# Redesigning a Three-Helix Minibinder Against a Crp/Fnr Family Regulator

The target was a Crp/Fnr family transcriptional regulator from Hyphomicrobiales, possibly shown here as a single domain. Proteins of this family typically sense a signal in one domain and bind DNA with another. The binder was a 68-residue minibinder.

Target sequence: MSLDDDIAFFRQVPLFAALDKEAVRILAIGAETRSFQSGSILFYAGELADGGYIVLEGSLSLESGTYAEDKGRVVGPGTLIGELAMLTDMVWQFTAVAREPVTVVRVTRNLFRKMLEGYPAAAVALRDLFAKRLDGWQGELNAVKKMMEKGSR

Starting binder: SDEDIIEKLYVIITSLLNNKKLSEEQQQILNELLEEAKKIEDDDPDPDSSIIAIIVALVVALKIMEDV

Predicted complex (target, then binder):
């Protein structure tokens, strides 16, 4: 209910935990809460994504639509969906369906960029976080490369 | 540092461009990203605006890696 409670909720998300309190406050003030009934579709795979969602209450099914087991992943409170969509143009890779009444918090790309422009320390923290992830991918690429060089093609 | 991160971007982008699984659109995006990284390295009149461009470049690279 309070802004402090909203900030604490946001900081449960690993991405936002890397940001200082002042940056998170900007997100909490500008974010939009939305509620959906059971069975409602928040977005379809292939639609343009202009931001992320954080599940506040309830749960969503993230469905690729490919198989009989396409109940997909179920995500609940504290989950951020569309982390990269807050920063760059992309399309949803999956359809999000409310499995039960769900409340989400929407953080648009415009809001997130505004926060980064206003808080250089937050931008530095985020740069370092994503650079660290890229380092992980670089290590995996090198390992796969070595395996391919040893093995038959 | 920003220079170290730009170098990592260059290495990752060139590695991805050698990947046969990329669509023509993904290749175009990566080539544009490579050009942007070179511009950031050569011209940095405002550290704050450069850092956001670096973040977006990192995110675009990560997005393409997820798709591959």
């Amino acid at each position: 209910m309070s802004l402090d409670d909203d900030i604490a909720f946001f900081r449960q998300v690993p991405l936002f935990a890397a940001l200082d309190k002042e940056a998170v406050r900007i997100l909490a003030i500008g974010a939009e809460t939305r509620s959906f009934q059971s069975g409602s579709i928040l977005f379809y795979a292939g639609e343009l994504a202009d931001g992320g969602y954080i599940v506040l209450e309830g749960s969503l099914s993230l469905e690729s639509g490919t198989y009989a087991e396409d109940k997909g992943r179920v995500v609940g409170p504290g989950t951020l969906i569309g982390e990269l969509a807050m920063l760059t143009d992309m399309v949803w890779q999956f359809t999000a369906v409310a499995r039960e009444p769900v409340t989400v918090v929407r953080v648009t790309r415009n809001l997130f960029r505004k926060m980064l422009e206003g808080y250089p320390a937050a931008a530095v923290a985020l740069r370092d976080l994503f650079a660290k992830r890229l380092d992980g991918w670089q290590g995996e690429l090198n390992a796969v490369k070595k395996m391919m060089e040893k093995g038959s093609r | 540092s920003d220079e170290d991160i730009i170098e990592k971007l260059y290495v990752i982008i060139t590695s991805l461009l050698n990947n046969k699984k990329l669509s023509e659109e993904q290749q175009q995006i990566l080539n544009e990203l490579l050009e942007e990284a070179k511009k950031i390295e050569d011209d940095d009149p405002d550290p704050d605006s450069s850092i956001i461009a670096i973040i977006v470049a990192l995110v675009v690279a990560l997005k393409i890696m997820e798709d591959v």

Both the structures and the outcomes described here were computed, not measured in the laboratory.

The site was a mostly helical surface of the target. Its greasy part included Leu84, Leu87, Ala123, Phe130, Leu134, Trp137 and Leu141, while Arg127 and Asp135 added opposite charges. Two binder helices covered it. On helix 1, binder Asp2 formed a salt bridge with target Arg127, and binder Lys8 formed one with target Asp135. Binder Ile5, Leu9 and Ile12 lay between and beyond them. On helix 3, a row of mainly hydrophobic residues ran from binder Ile51 to Met65. Helix 2 made no steady contact with the target. Each trial below is compared with the working design, meaning the best design up to that point.

## Trial 1: p.Ile5Arg, p.Lys8His, p.Ser15Val and p.Asp48Val

With these four substitutions together, predicted affinity was far lower, and the working design stayed as it was. Binder Ile5 had rested against target Arg127 and Ala131, and binder Lys8 had paired with target Asp135. Ser15 had only grazed target Leu141, and Asp48 had no steady contact. The variant's placement was too uncertain for new contacts to be read. Arginine at position 5 probably brought a positive charge towards target Arg127, but the trial could not separate the four effects.

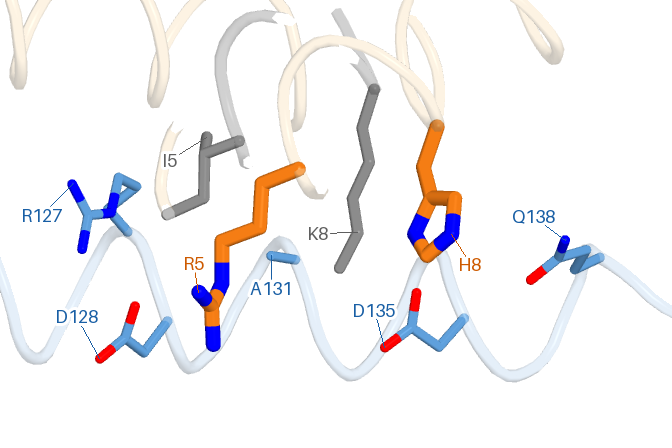
Close-up of p.Ile5Arg and p.Lys8His near target Arg127, Ala131 and Asp135, with old side chains gray, new ones orange and target residues blue. Throughout, dashed lines are the polar contacts of just the one model drawn; the text goes by what most predictions agree on, which may be fewer bonds.

## Trial 2: p.Met65Leu

This single substitution improved predicted binding, and leucine was carried forward. Near the end of helix 3, binder Met65 had sat against target Trp137 and Leu141, and Leu65 kept both neighbors. Because the contacts looked the same, they do not explain the gain; leucine was at least equally suited to a hydrophobic setting.

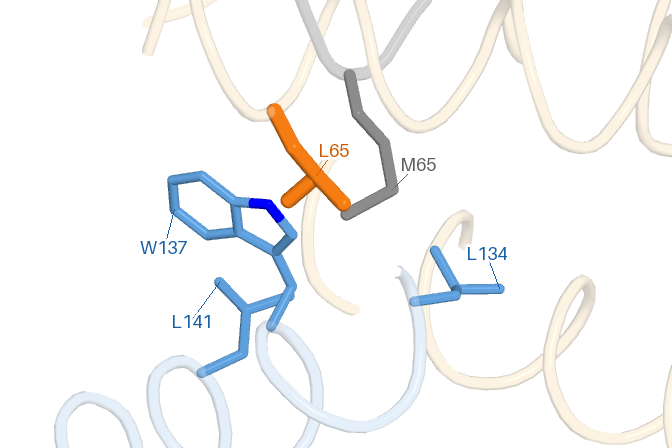
Close-up of p.Met65Leu beside target Leu134, Trp137 and Leu141.

## Trial 3: p.Lys8Ser, p.Asp48Thr, p.Leu62Lys and p.Leu65Ile

The variant scored far below the working design in the predictions, so none of its substitutions was kept. Binder Leu62 had been buried against target Phe130, Arg133 and Leu134, and Leu65 against target Trp137 and Leu141. Lys8 had held its salt bridge to target Asp135, while Asp48 had no steady contact. No reliable new arrangement emerged. A plausible contributor was the charge of Lys62, placed in a largely hydrophobic area that also held target Arg133, though no single change could be blamed.

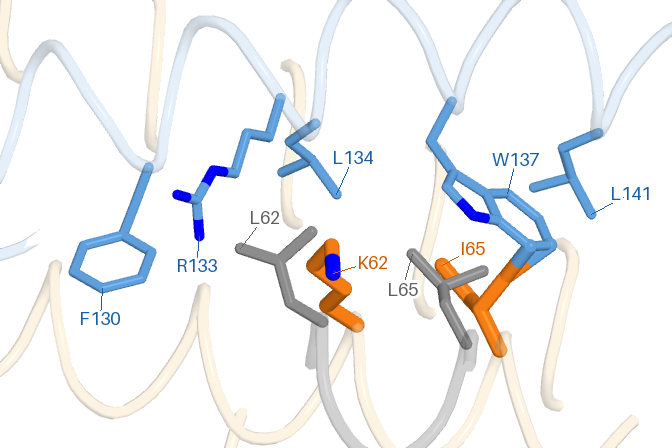
Close-up of p.Leu62Lys and p.Leu65Ile near target Phe130, Arg133, Leu134, Trp137 and Leu141.

## Trial 4: p.Leu9Phe and p.Val11Thr

Predicted binding was reduced by this pair, and the working design was retained. On helix 1, binder Leu9 had lain firmly against target Leu134, but Phe9 made only slight contact there. Position 11 touched target Gln138 lightly both before and after. Binder Leu58, on helix 3, also moved its contact from target Arg127 to target Leu134. The larger phenylalanine probably fitted less well beside Leu134, although threonine's share remained untested.

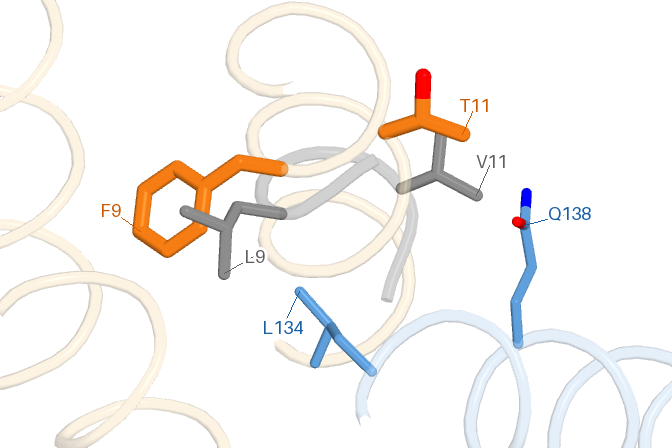
Close-up of p.Leu9Phe and p.Val11Thr beside target Leu134 and Gln138.

## Trial 5: p.Asp2Ser, p.Ile5Val, p.Val11Asp and p.Asn19Tyr

The modelled interaction got stronger with this set, which became the new working design. At position 2, a salt bridge to target Arg127 gave way to a hydrogen bond from serine. Val5 kept the contacts of Ile5 with target Arg127 and Ala131, whereas Asp11 lost the faint touch on target Gln138. Tyr19, replacing an asparagine without steady contact, reached target Lys145 and Met148. Binder Ile12 also gained target Trp137, and binder Leu16 and Lys20 gained target Leu141. The broader contact around Tyr19 may have helped, but the four changes were not separated.

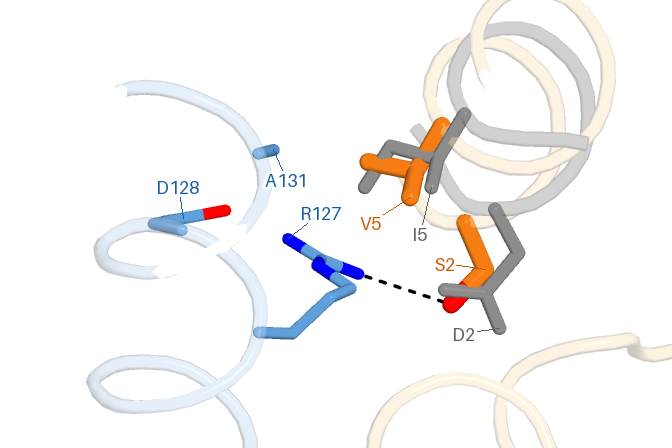
Close-up of p.Ile5Val and p.Asp2Ser near target Arg127, Asp128 and Ala131.

## Trial 6: p.Ser2Asp, p.Tyr19Trp and p.Ile52Asp

Here predicted affinity was far lower, and the previous version remained in place. The working design had Ser2 bonded to target Arg127, Tyr19 against target Lys145 and Met148, and Ile52 on helix 3 against target Leu116 and Glu117. The variant gave no dependable placement to compare. Asp52 probably set a negative charge near target Glu117 and replaced a hydrophobic contact with Leu116. Even so, the trial could not tell how Asp2 or Trp19 would have fared alone.

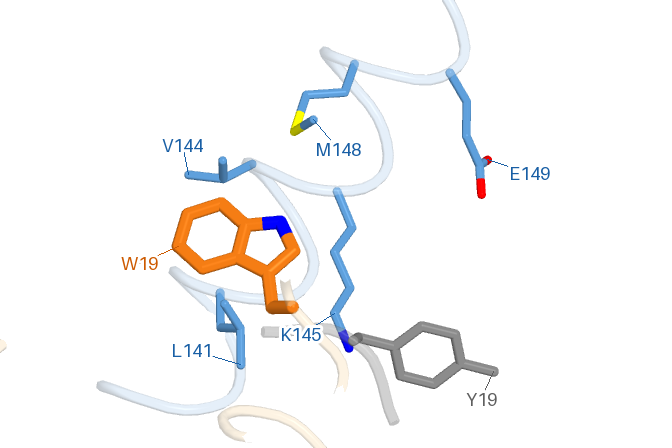
Close-up of p.Tyr19Trp near target Leu141, Val144, Lys145, Met148 and Glu149.

## Trial 7: p.Glu41Met and p.Ile51Val

Predicted binding was improved, and both substitutions joined the working design. Position 41, on helix 2, had no steady target contact with either side chain. On helix 3, binder Ile51 had touched target Ala123, Val124 and Arg127; the smaller Val51 kept Ala123 and Arg127 but not Val124. Losing a contact does not explain a gain, so its source remained unclear.

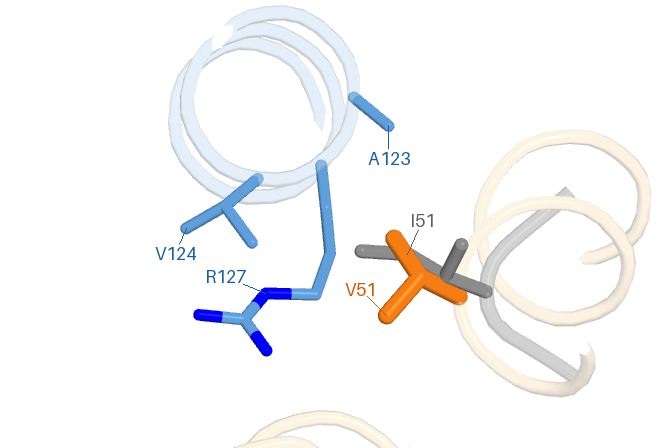
Close-up of p.Ile51Val beside target Ala123, Val124 and Arg127.

## Trial 8: p.Leu65Gln

Changing this one residue left the variant far below the working design in predicted binding, and Leu65 was retained. Both leucine and glutamine contacted target Trp137. Elsewhere, binder Leu16 gained Trp137, and the side chain of binder Lys63 gained a hydrogen bond to the backbone of target Asp89. Binder Ile12 lost target Leu141, and Val51 lost target Arg127. The likeliest reason for the drop was glutamine's polarity in a hydrophobic spot, since contact with the tryptophan itself survived.

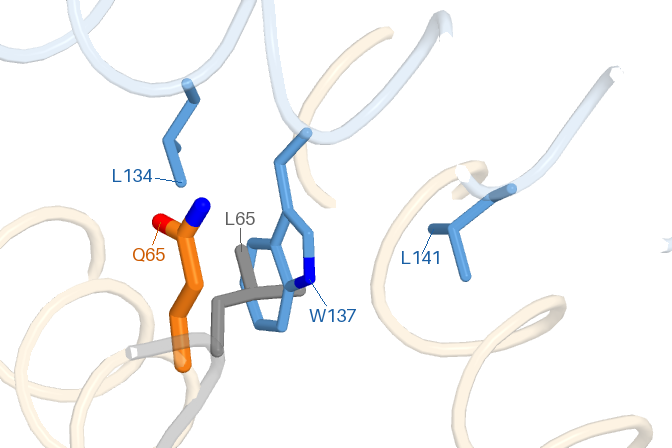
Close-up of p.Leu65Gln near target Leu134, Trp137 and Leu141.

## Trial 9: p.Ile12Ser, p.Val59Ala, p.Leu62Phe and p.Lys63Ile

The modelled interaction became much weaker, and the working design did not change. Ser12 kept only target Leu134, where Ile12 had also met Gln138 and Leu141. Ala59 lost Val59's contacts with target Leu84 and Phe130. Phe62 exchanged target Phe130, Arg133 and Leu134 for Trp137, and Ile63 lost Lys63's contact with Leu84. Binder Leu9 regained Leu134, but Lys20 lost Leu141 and Leu58 lost Arg127 and Ala131. This broad loss of contact probably mattered, without showing which substitution began it.

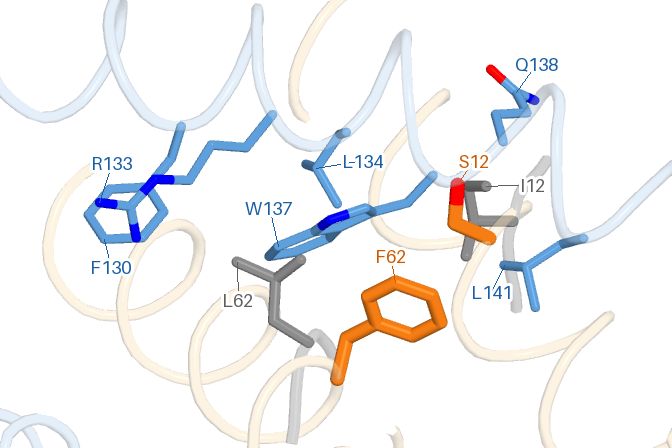
Close-up of p.Leu62Phe and p.Ile12Ser near target Phe130, Arg133, Leu134, Trp137, Gln138 and Leu141.

## Trial 10: p.Lys20Glu, p.Leu62Met and p.Leu65Gln

Predicted affinity was again far lower, and the three residues reverted to those of the working design. Before the change, binder Lys20 had rested against target Leu141, Leu62 against Phe130, Arg133 and Leu134, and Leu65 against Trp137. No trustworthy new contacts were available. Gln65 had already caused a large predicted loss by itself, so its polarity probably contributed here; the effects of Glu20 and Met62 stayed open.

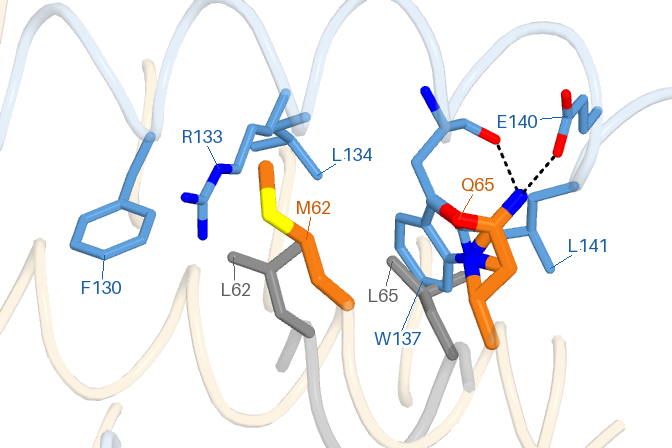
Close-up of p.Leu62Met and p.Leu65Gln near target Phe130, Arg133, Leu134, Trp137, Glu140 and Leu141.

## Trial 11: p.Ile12Ser and p.Val59Ala

This pair, taken from the larger set in trial 9, scored above the working design in the predictions and was carried forward. Ser12 kept target Leu134 and formed a hydrogen bond to target Gln138, while giving up Leu141. Ala59 kept Phe130 but lost Leu84. Binder Leu9 gained Leu134 and Val56 gained Leu87 and Thr88, although Leu58 lost Ala131. Serine's small polar side chain probably suited the neighborhood of Gln138. The two substitutions were not tested apart.

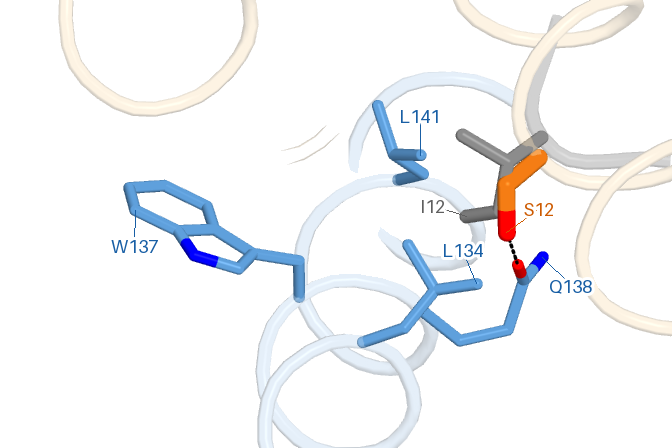
Close-up of p.Ile12Ser near target Leu134, Trp137, Gln138 and Leu141.

## Trial 12: p.Ser49Ala and p.Leu62Phe

Predicted binding was greatly reduced, and the working design stood. Binder Ser49, early in helix 3, had no steady target contact, whereas Leu62 had target Phe130, Arg133 and Leu134 around it. The new placement was unreliable. Extra bulk at position 62 may have been hard to accommodate, but this pair alone could not establish that.

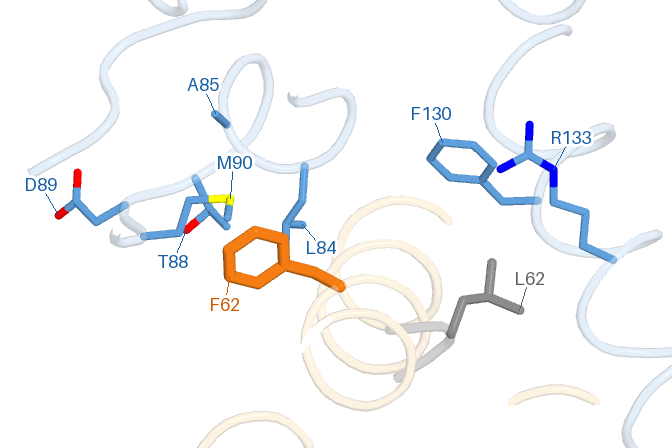
Close-up of p.Leu62Phe, laid onto the earlier design's pose, near target Leu84, Ala85, Thr88, Asp89, Met90, Phe130 and Arg133.

## Trial 13: p.Leu62Phe

Tested alone, the substitution made predicted affinity far lower, so leucine stayed. Phe62 touched target Arg133 but lost the contacts that Leu62 had made with target Phe130 and Leu134. The larger ring probably did not fit this version of the interface well, despite being hydrophobic.

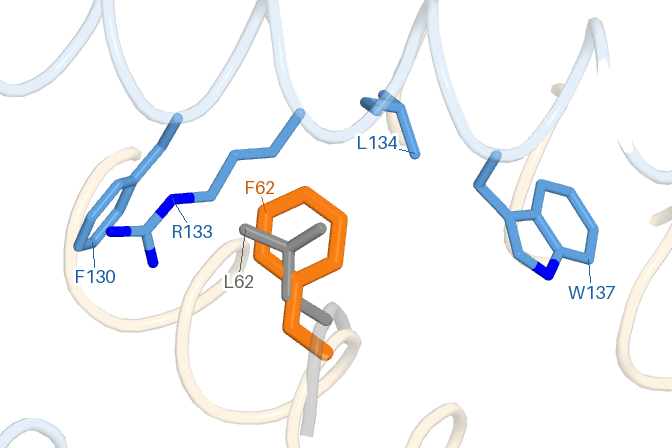
Close-up of p.Leu62Phe beside target Phe130, Arg133, Leu134 and Trp137.

## Trial 14: p.Lys20Phe and p.Ile64Val

The predictions placed this pair far below the working design, which was left unaltered. Binder Lys20, in the loop after helix 1, had contacted target Leu141; Ile64 had no steady target contact. With no confident new placement, the contacts could not explain the result or divide it between the two changes.

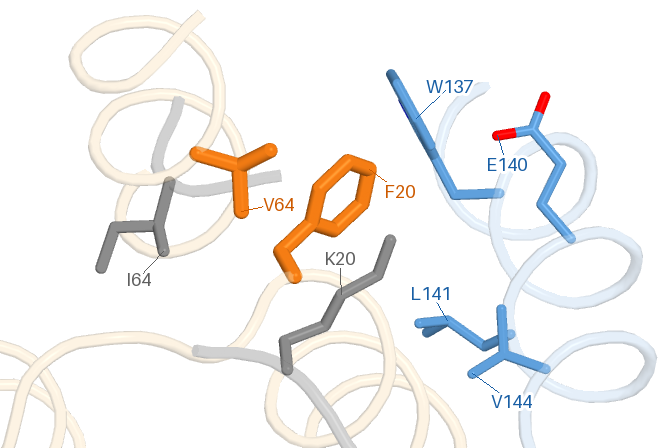
Close-up of p.Lys20Phe and p.Ile64Val, laid onto the earlier design's pose, near target Trp137, Glu140, Leu141 and Val144.

## Trial 15: p.Lys20Phe, p.Ile29Thr and p.Val60Ile

Predicted binding was much poorer, and nothing was carried forward. Lys20 had met target Leu141, Ile29 on helix 2 had no steady target contact, and Val60 had only brushed target Leu84 and Thr88. Once more the variant had no reliable placement, so the cause remained unresolved.

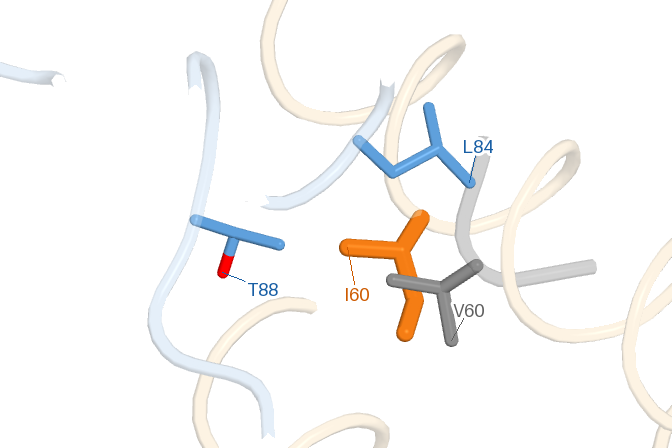
Close-up of p.Val60Ile beside target Leu84 and Thr88.

## Trial 16: p.Ser15Ile, p.Lys20Phe and p.Leu62Phe

The modelled interaction got stronger, and all three substitutions entered the working design. Ile15 kept target Leu141 and added Lys145; Phe20 kept Leu141 and added Val144. Phe62 now touched target Leu84, Phe130, Arg133, Leu134 and Trp137. The backbone of binder Lys8 gained a hydrogen bond to target Gln138, its residue also contacted Gln138, and Tyr19 gained a hydrogen bond to target Glu149. In exchange, binder Leu9 and Ser12 lost Leu134, and Ile54 lost Arg127. The added hydrophobic surface probably helped the three work as a group, given that Phe62 alone had fared badly.

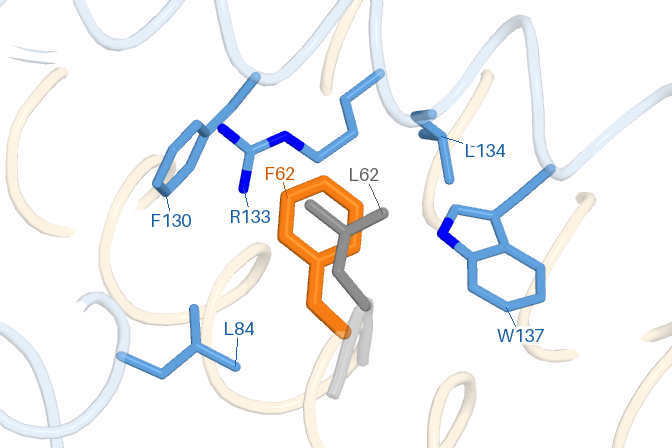
Close-up of p.Leu62Phe near target Leu84, Phe130, Arg133, Leu134 and Trp137.

## Trial 17: p.Glu3Met, p.Pro47Ser and p.Lys63Ile

Predicted affinity was higher, and this set was adopted. Positions 3 and 47 had no steady target contact before or after. On helix 3, Lys63 had used its side chain to bond to the backbone of target Asp89 and had touched Met90; Ile63 instead contacted target Leu84 and Met90. Binder Lys8 lost its contact with Gln138. Isoleucine's hydrophobic match to Leu84 and Met90 may have contributed, though the other two changes prevented firm credit.

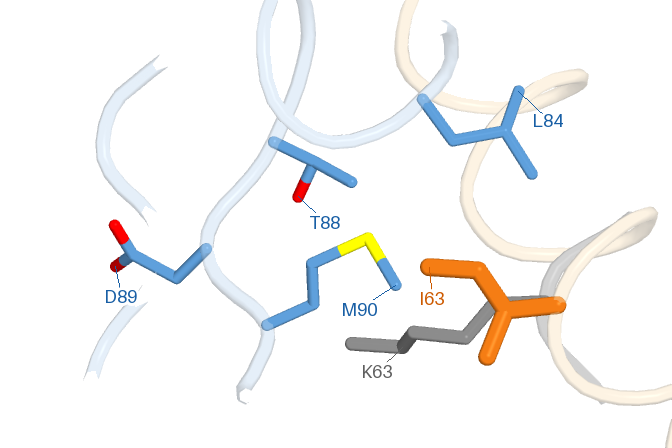
Close-up of p.Lys63Ile near target Leu84, Thr88, Asp89 and Met90.

## The final design

The design from trial 17 was the overall best, with predicted binding far better than that of the starting binder and a confidently modelled interface.

Final binder: SSMDVIEKLYDSITILLNYFKLSEEQQQILNELLEEAKKIMDDDPDSDSSVIAIIVALAVAFIILEDV

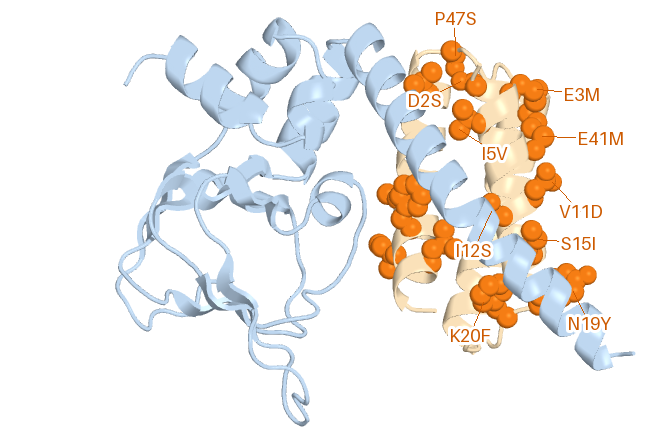
The whole final complex, with the target pale blue, the binder pale orange and side chains that differ from the start shown as orange spheres.

## What this target wants from a binder

The predictions favored a hydrophobic helix 3. In the final model, binder Val51, Ile52 and Ile55 covered the region around target Leu116, Ala123 and Arg127, while Leu58, Phe62, Ile63 and Leu65 extended across Leu84, Phe130, Leu134 and Trp137. Position 65 gave the clearest lesson: leucine improved on methionine, and glutamine alone was strongly unfavorable. Charge at positions 52 and 62 also looked risky, but it was tested only within failing groups.

Helix 1 favored a mixture. Small Val5 lay beside target Arg127 and Ala131, Ser2 bonded to Arg127, and Ser12 bonded to Gln138. Keeping Lys8 opposite Asp135 was sensible on charge grounds, though its replacements were never tested alone. Further along, Ile15, Leu16, Tyr19 and Phe20 formed a largely hydrophobic patch around Leu141, Val144, Lys145 and Met148, with Tyr19 also bonding to Glu149.

Size depended on context. Phe62 was unfavorable alone but belonged to a favorable trio with Ile15 and Phe20; Phe20 had likewise appeared in two failing groups before that. For this target, the predictions favored matching bulky residues to their neighbors, keeping polar groups where they had partners, and avoiding polar or charged replacements in the hydrophobic stretch of helix 3.